# Reshaping a minibinder against a copper-binding protein

The starting design is a helical minibinder of 70 residues, set against a copper-binding protein from Alphaproteobacteria, or possibly one domain of it. Every structure and binding outcome here is computed by a prediction model, not measured.

Target sequence: MKFAFALVASLAIVGAAQAQDHGGHGGHAGHEASAAAVEGIGVVRAIDAKKASITINHEPIKALNWPQMTMPFKVSDPAVLANVKVGAKVRFTLKDKKITAIRPF

Starting binder: MLARIRRLLAFIDNAAGERRRVREAAPVYRELRRLRRRAGPGGAFSREEERRIEGYLLIVEMLRDYIRSQ

Co-folded model of the target and the binder:
Amino acid sequence: MKFAFALVASLAIVGAAQAQDHGGHGGHAGHEASAAAVEGIGVVRAIDAKKASITINHEPIKALNWPQMTMPFKVSDPAVLANVKVGAKVRFTLKDKKITAIRPF
Amino acid sequence: MLARIRRLLAFIDNAAGERRRVREAAPVYRELRRLRRRAGPGGAFSREEERRIEGYLLIVEMLRDYIRSQ
């Protein structure tokens, strides 16, 4: 299995909203700090509008230490899916474990 | 942190009907199981390991929530 440790370069666009804690707070407090938004890039593999979900084969997301993978996501609002097509390459915003925005790549 | 790893892996192991979706995340589950085994009962992780584990646990939690919402 290949882990693609790509790509710090695209983070330059997101410099305003990234909060990094150095995490010295006695362990488990960091769980609640995941409210920060993270952006990903990937290809849409499936859409289930009735269940407000979308499956994306996404590139590594370094801010989360995620490898490339195909994963189903819930969206925060069904309208997020309105103009999204299977096979499209997209930029998406992840916040509070849900996708809140999807835009063309 | 070790207790969260154990709880989430147990959920995934029992979600047989969703194994295809679980299979796509197999590298994450494999790494979490390896780290659990290495840590042993007294389980301590470095700061770098903790950051990586938090990312992996988020994946597993999101898959758990997805499976439960089906």

The binder lays its third helix across a target loop and the neighboring strands. Binder L58, I59, M62, L63 and Y66 cover a largely hydrophobic patch that includes target L64, W66, M69, M71, P72 and F73. Binder G55 makes a backbone hydrogen bond to target W66, D65 forms a salt bridge with target K97, and loop residue E24 rests on target T70.

Each mutant is built on the best design so far, the incumbent, and compared with it. All swaps are in the binder.

## L58I/I59V

What happens when two third-helix side chains are reshaped? L58 lies against target L64, W66 and K97, and I59 against W66, M69 and M71.

The predicted result is a draw, so the starting design stays. I58 keeps only W66, while V59 keeps its predecessor's partners. The binder shifts and finds contacts elsewhere, including V28 with target M69, which may offset the losses.

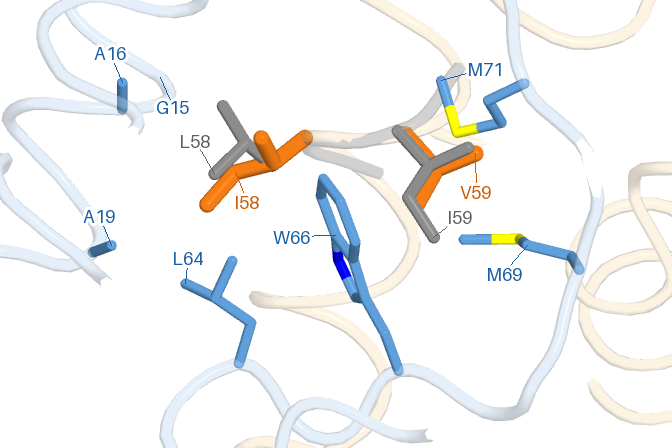
L58I/I59V near target L64, W66, M69 and M71, with the old binder laid onto the new pose, old side chains gray, new ones orange and target residues blue. These views use one predicted model apiece and draw its polar contacts as dashes; only those that persist from model to model count as bonds in the text.

## A25Y/L58Y

How does a pair of tyrosines fare? Loop residue A25 only grazes target M69, while L58 meets L64, W66 and K97.

The calculation disfavors this mutant. Y25 finds no lasting partner, Y58 keeps the leucine's neighbors, and the binder moves. The added bulk may fit poorly, but either swap could be responsible.

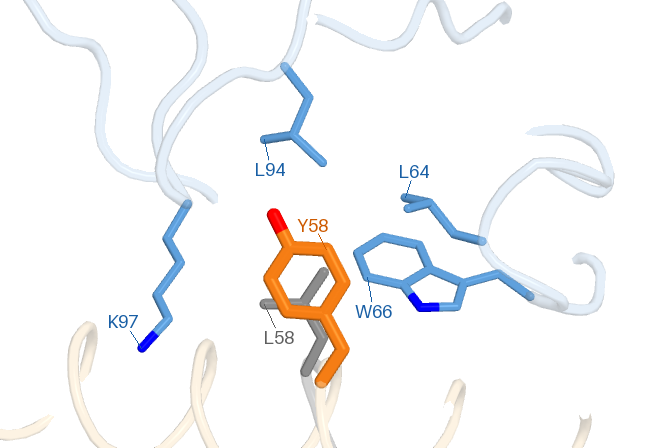
L58Y beside target L64, W66, L94 and K97.

## R23F

Does it matter if a loop arginine becomes phenylalanine? R23 has no steady contact with the target.

It brings a predicted gain, and R23F joins the incumbent. F23 has no steady contact either, but the binder resettles, with Y66 reaching target S53 and I59 leaving M71. The effect may be indirect, perhaps through the shape of the loop.

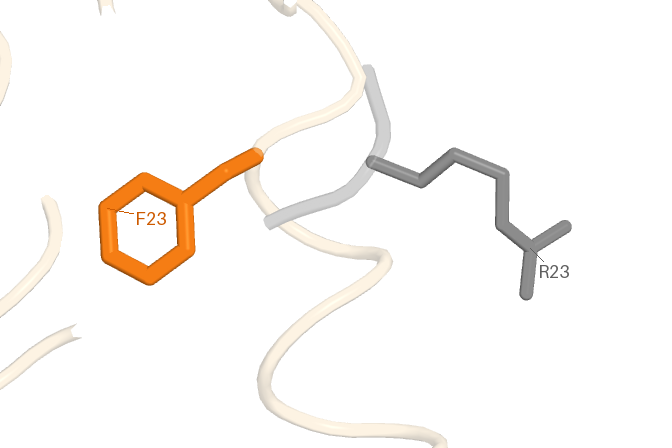
R23F, with the old binder laid onto the new pose and no target residue near enough to draw.

## V28L/L57S

What about lengthening V28 in the second helix while making L57 in the third small and polar? Neither holds a contact with the target in the incumbent.

The pair is favored by the calculation, and both carry forward. L28 reaches target M69, while S57 stays out of contact. As the binder shifts, F23 settles on target M71, and E24 rests on T70 with a backbone-to-backbone hydrogen bond. Leucine's extra reach toward a greasy methionine is a plausible cause, though the swaps are not tested separately.

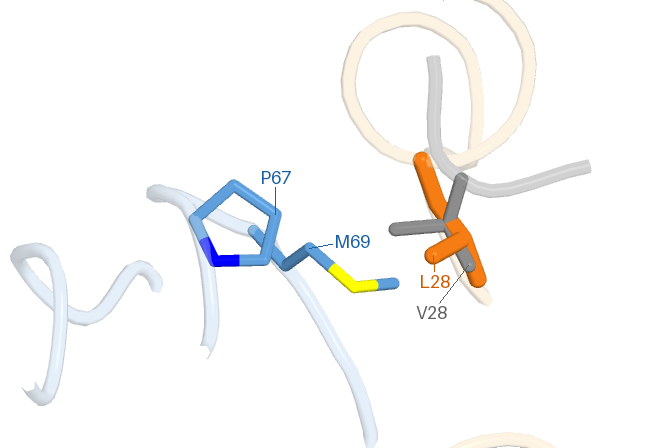
V28L next to target P67 and M69.

## P27I/R51Y/L58A/E61D

How does the interface take four swaps at once? P27 sits on target P67, R51 brushes N65, L58 leans on W66 and K97, and E61 forms a salt bridge with K97.

The prediction hardly moves, and the incumbent stays. I27 keeps P67 and Y51 makes a backbone hydrogen bond to N65, but A58 only skims W66 and the shorter D61 loses the salt bridge. Gains and losses may be canceling.

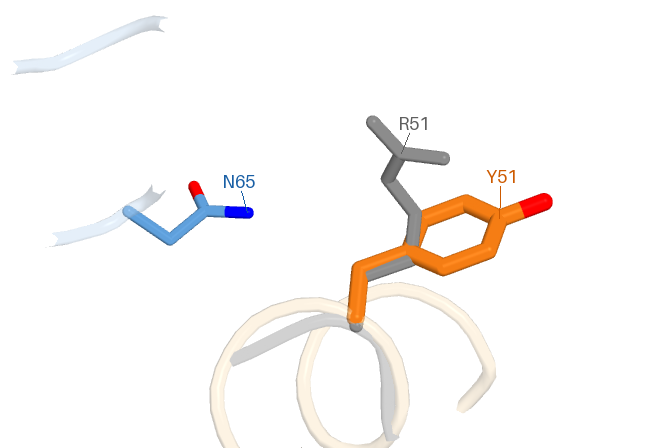
R51Y by target N65, with the old binder laid onto the new pose.

## E24I

What does a hydrophobic residue do at position 24? E24 rests on target T70, and their backbones share a hydrogen bond.

The result is a predicted loss. I24 touches target M69, T70 and M71, but the hydrogen bond disappears, the binder shifts, and both F23 and L63 leave M71. Isoleucine branches close to the backbone, which may hinder the loop from pairing with the target's strand.

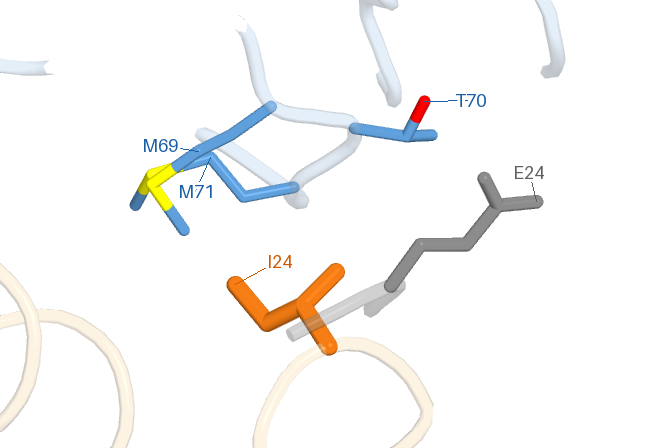
E24I against target M69, T70 and M71.

## R51T

Does the length of this third-helix side chain matter? R51 makes only glancing contact with target N65.

The calculation has no real preference, so arginine stays. T51 brushes N65 just as lightly, suggesting that the long, charged side chain contributes little here.

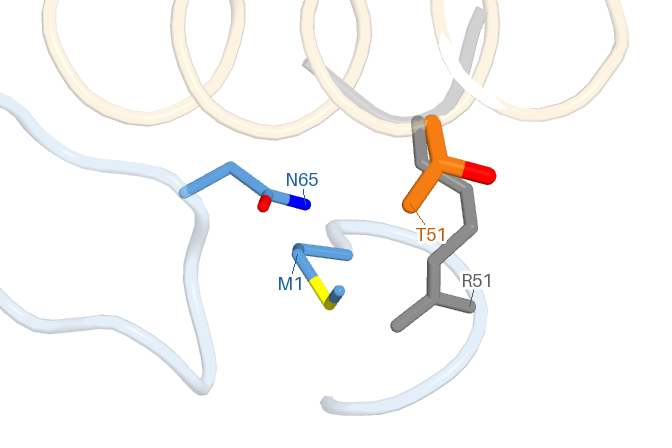
R51T with target M1 and N65.

## F23Y

What does a hydroxyl on the loop's ring change? F23 now lies against target M71.

The predicted outcome is level, and F23 remains. Y23 meets the same methionine. Sulfur-containing side chains often sit well against aromatic rings, and either ring seems to serve.

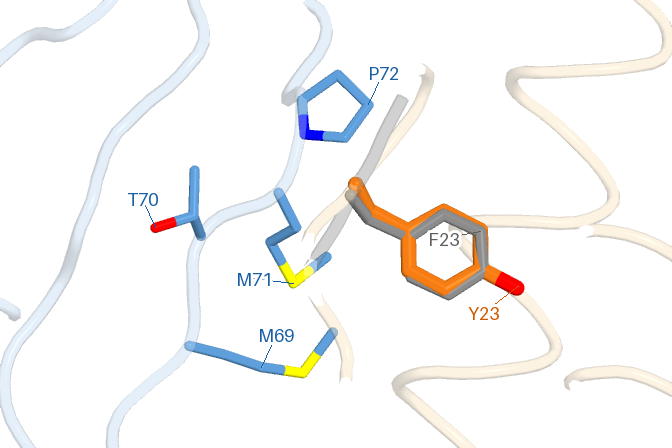
F23Y alongside target M69, T70, M71 and P72.

## A25F/Y66M

What if the loop gains a ring and the third helix gives one up? A25 grazes target M69, and Y66 covers P72 and K74.

This combination is disfavored by the calculation. F25 finds no stable partner. M66 touches target P72, F73 and K74, but the binder moves, and M62 and L63 come away from M71. Tyrosine's flat face may suit the proline and lysine better, although this is also the second losing mutant with a ring at 25.

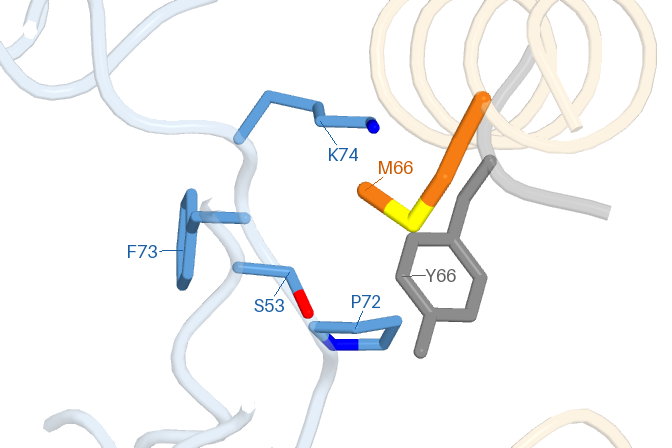
Y66M among target S53, P72, F73 and K74.

## E24D

How about shortening the loop's acid by one carbon? E24 has both packing and a backbone hydrogen bond with target T70.

A predicted gain follows, and D24 enters the incumbent. It keeps the hydrogen bond and gives up the packing, so added contact is not the explanation. Aspartate often stabilizes turns and may hold the loop in a shape suited to the backbone pairing.

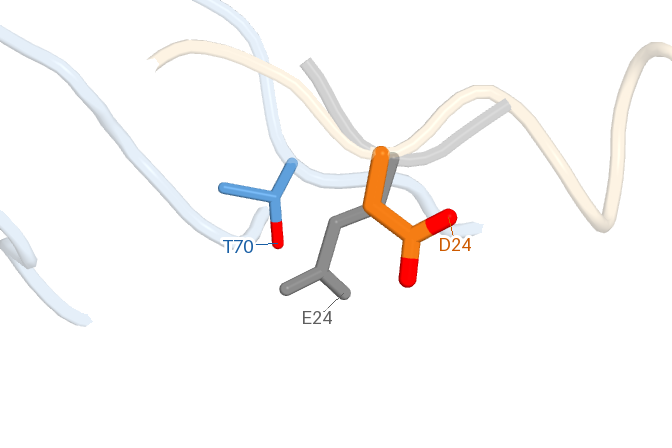
E24D beside target T70.

## A15Y/Y29L

What comes of adding a tyrosine to the first helix and removing one from the second? Neither A15 nor Y29 steadily touches the target.

The calculation calls it about even, and neither swap is kept. Y15 just reaches target P72, while L29 makes no steady contact. Elsewhere, F23 picks up target M69 and M62 picks up L94, but other contacts fall away, including V22 with P72.

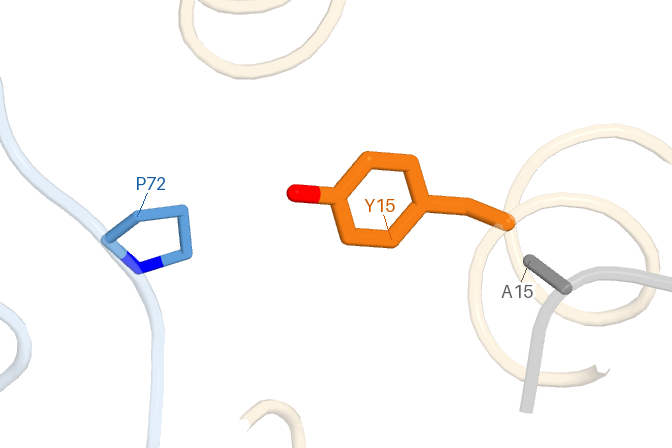
A15Y near target P72.

## D13E/A15Y/G17R/Y29L

And if that pair comes with two more first-helix swaps? None of the four original residues has a lasting target contact.

This mutant is favored by the calculation, and all four swaps carry forward. Y15 again grazes target P72, E13, R17 and L29 make no steady contact, and S69 now leans on target K74. Since A15Y/Y29L alone is neutral, the difference points to D13E, G17R or both. Glutamate and arginine favor helices more than aspartate and glycine do, so a steadier binder is a reasonable guess.

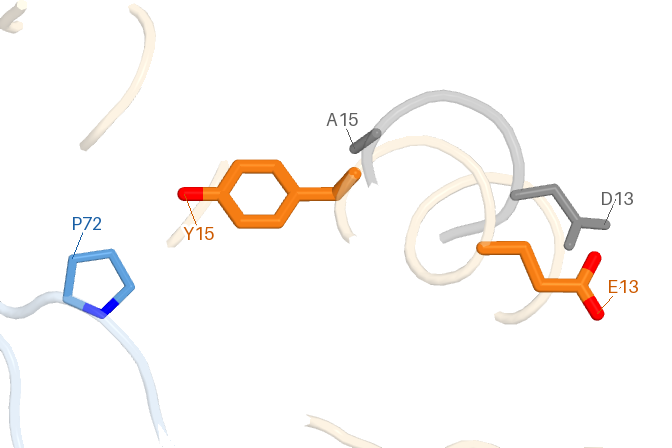
A15Y and D13E, with target P72.

## Y15L/M62H

What happens with leucine at 15 and histidine in the middle of the interface? Y15 brushes target P72, while M62 nestles among W66, F73, L94 and K97.

The predicted loss is large. L15 has no steady contact. H62 hydrogen-bonds to the backbone of target P72 and touches M71, but loses L94. The binder shifts, separating P27, R52 and L58 from target P67, N65 and K97, respectively. A rigid, polar ring probably suits this hydrophobic site less than flexible methionine, though Y15L may share the blame.

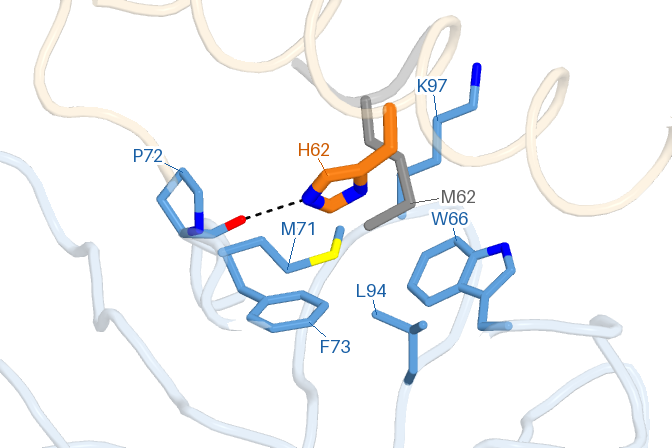
M62H amid target W66, M71, P72, F73, L94 and K97.

## P27S

Does the second helix need its proline? P27 sits against target P67.

Predicted binding is essentially unchanged, and P27 stays. Serine keeps the contact with P67. Isoleucine also keeps it in the earlier four-swap mutant, so this position appears tolerant.

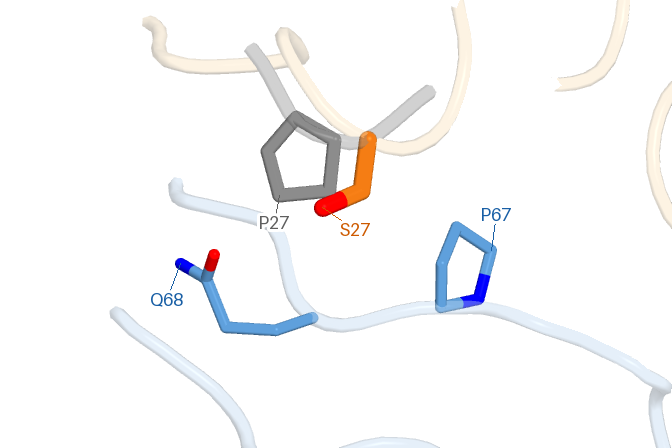
P27S next to target P67 and Q68.

## L63F

How does a larger hydrophobe fare at position 63? L63 rests on target P72 from the third helix.

The swap registers as a predicted loss. F63 still meets P72, and F23 now does too, but L28 loses target M69 and Y66 loses K74. The ring may take up room that its neighbors need to sit well.

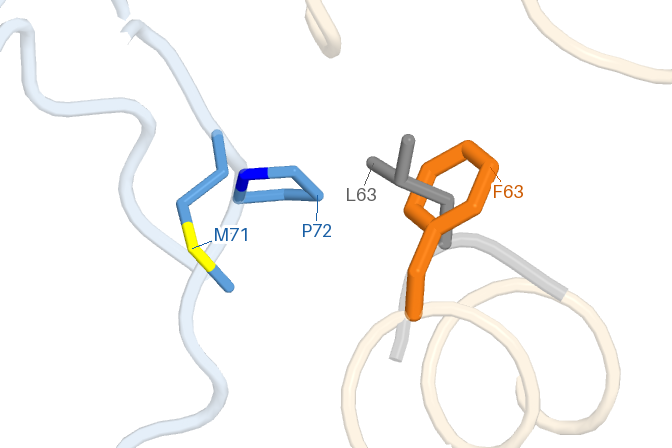
L63F beside target M71 and P72.

## F23Y/L28M/L58S/Q70K

What do four swaps spread across the interface do? F23 lies on target M69 and M71, L28 on M69, and L58 on L64, W66 and K97. Q70, at the binder's end, lightly touches K51 and K74.

The calculation strongly disfavors them. Y23 trades M69 for P72, M28 keeps M69, S58 makes only a hydrogen bond to W66, and K70 makes a backbone hydrogen bond to K74. The binder shifts, and P27 and R52 lose their hold on the target loop. F23Y alone is neutral in an earlier incumbent, so suspicion falls more on the others. Lost hydrophobic cover at 58 or a positive charge near target lysines could hurt, but neither is isolated.

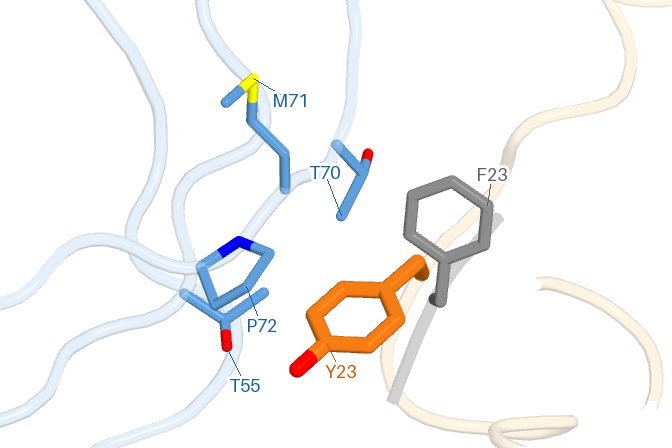
F23Y near target T55, T70, M71 and P72, with the old binder laid onto the new pose.

## D24N

Does position 24 need its charge? D24 pairs with target T70 through a backbone hydrogen bond.

The prediction is a tie, so aspartate stays. N24 preserves the bond, suggesting that a short, polar side chain matters more than the negative charge.

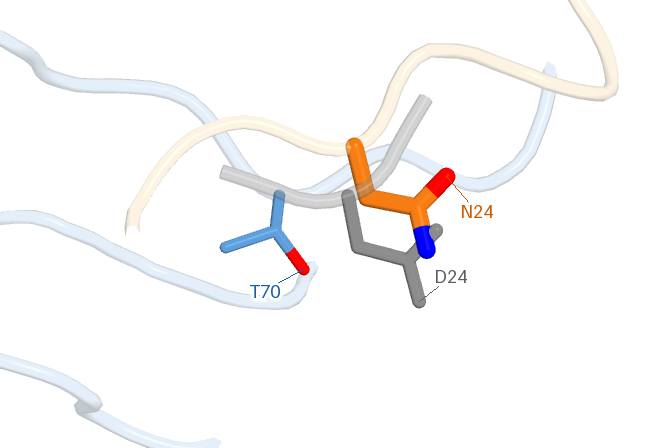
D24N beside target T70.

## What this target wants

The best design carries D13E/A15Y/G17R/R23F/E24D/V28L/Y29L/L57S. It shows a large predicted gain over the start, and its interface is modeled with confidence.

Final binder: MLARIRRLLAFIENYARERRRVFDAAPLLRELRRLRRRAGPGGAFSREEERRIEGYSLIVEMLRDYIRSQ

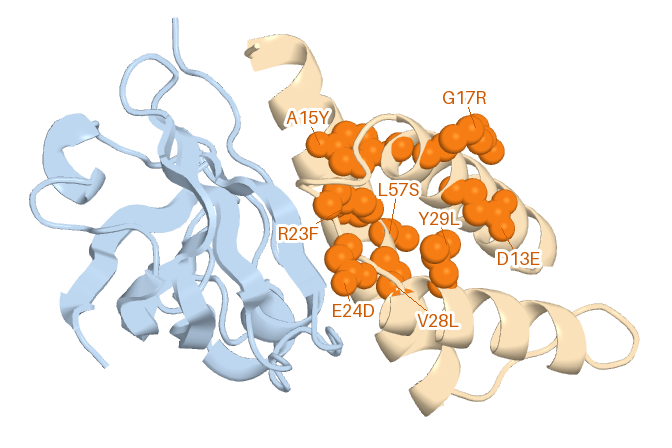
The whole final complex, with the target pale blue, the binder pale orange and side chains that differ from the start as orange spheres.

The predictions favor keeping the third helix's hydrophobic face: L58 and I59 against target W66, flexible M62 among W66, F73, L94 and K97, L63 on P72, and Y66 across S53, P72 and K74. Polar contacts frame it. Binder G55 and R51 make backbone hydrogen bonds to target W66 and N65, E61 and D65 pair with K97, and S69 bonds to K74.

Beside that helix, the calculation favors phenylalanine or tyrosine at 23 against target M71, and short, polar aspartate or asparagine at 24 for backbone pairing with T70. The best design also has leucine at 28 reaching target M69 and helix-friendly residues at 13 and 17, though these arrive with other swaps. Positions 27 and 51 look forgiving.

The clearest things to avoid are isoleucine at 24 and phenylalanine at 63, each a predicted loss on its own. Rings at 25, tyrosine or serine at 58, histidine at 62, methionine at 66 and lysine at 70 are also suspect, but appear only in losing combinations.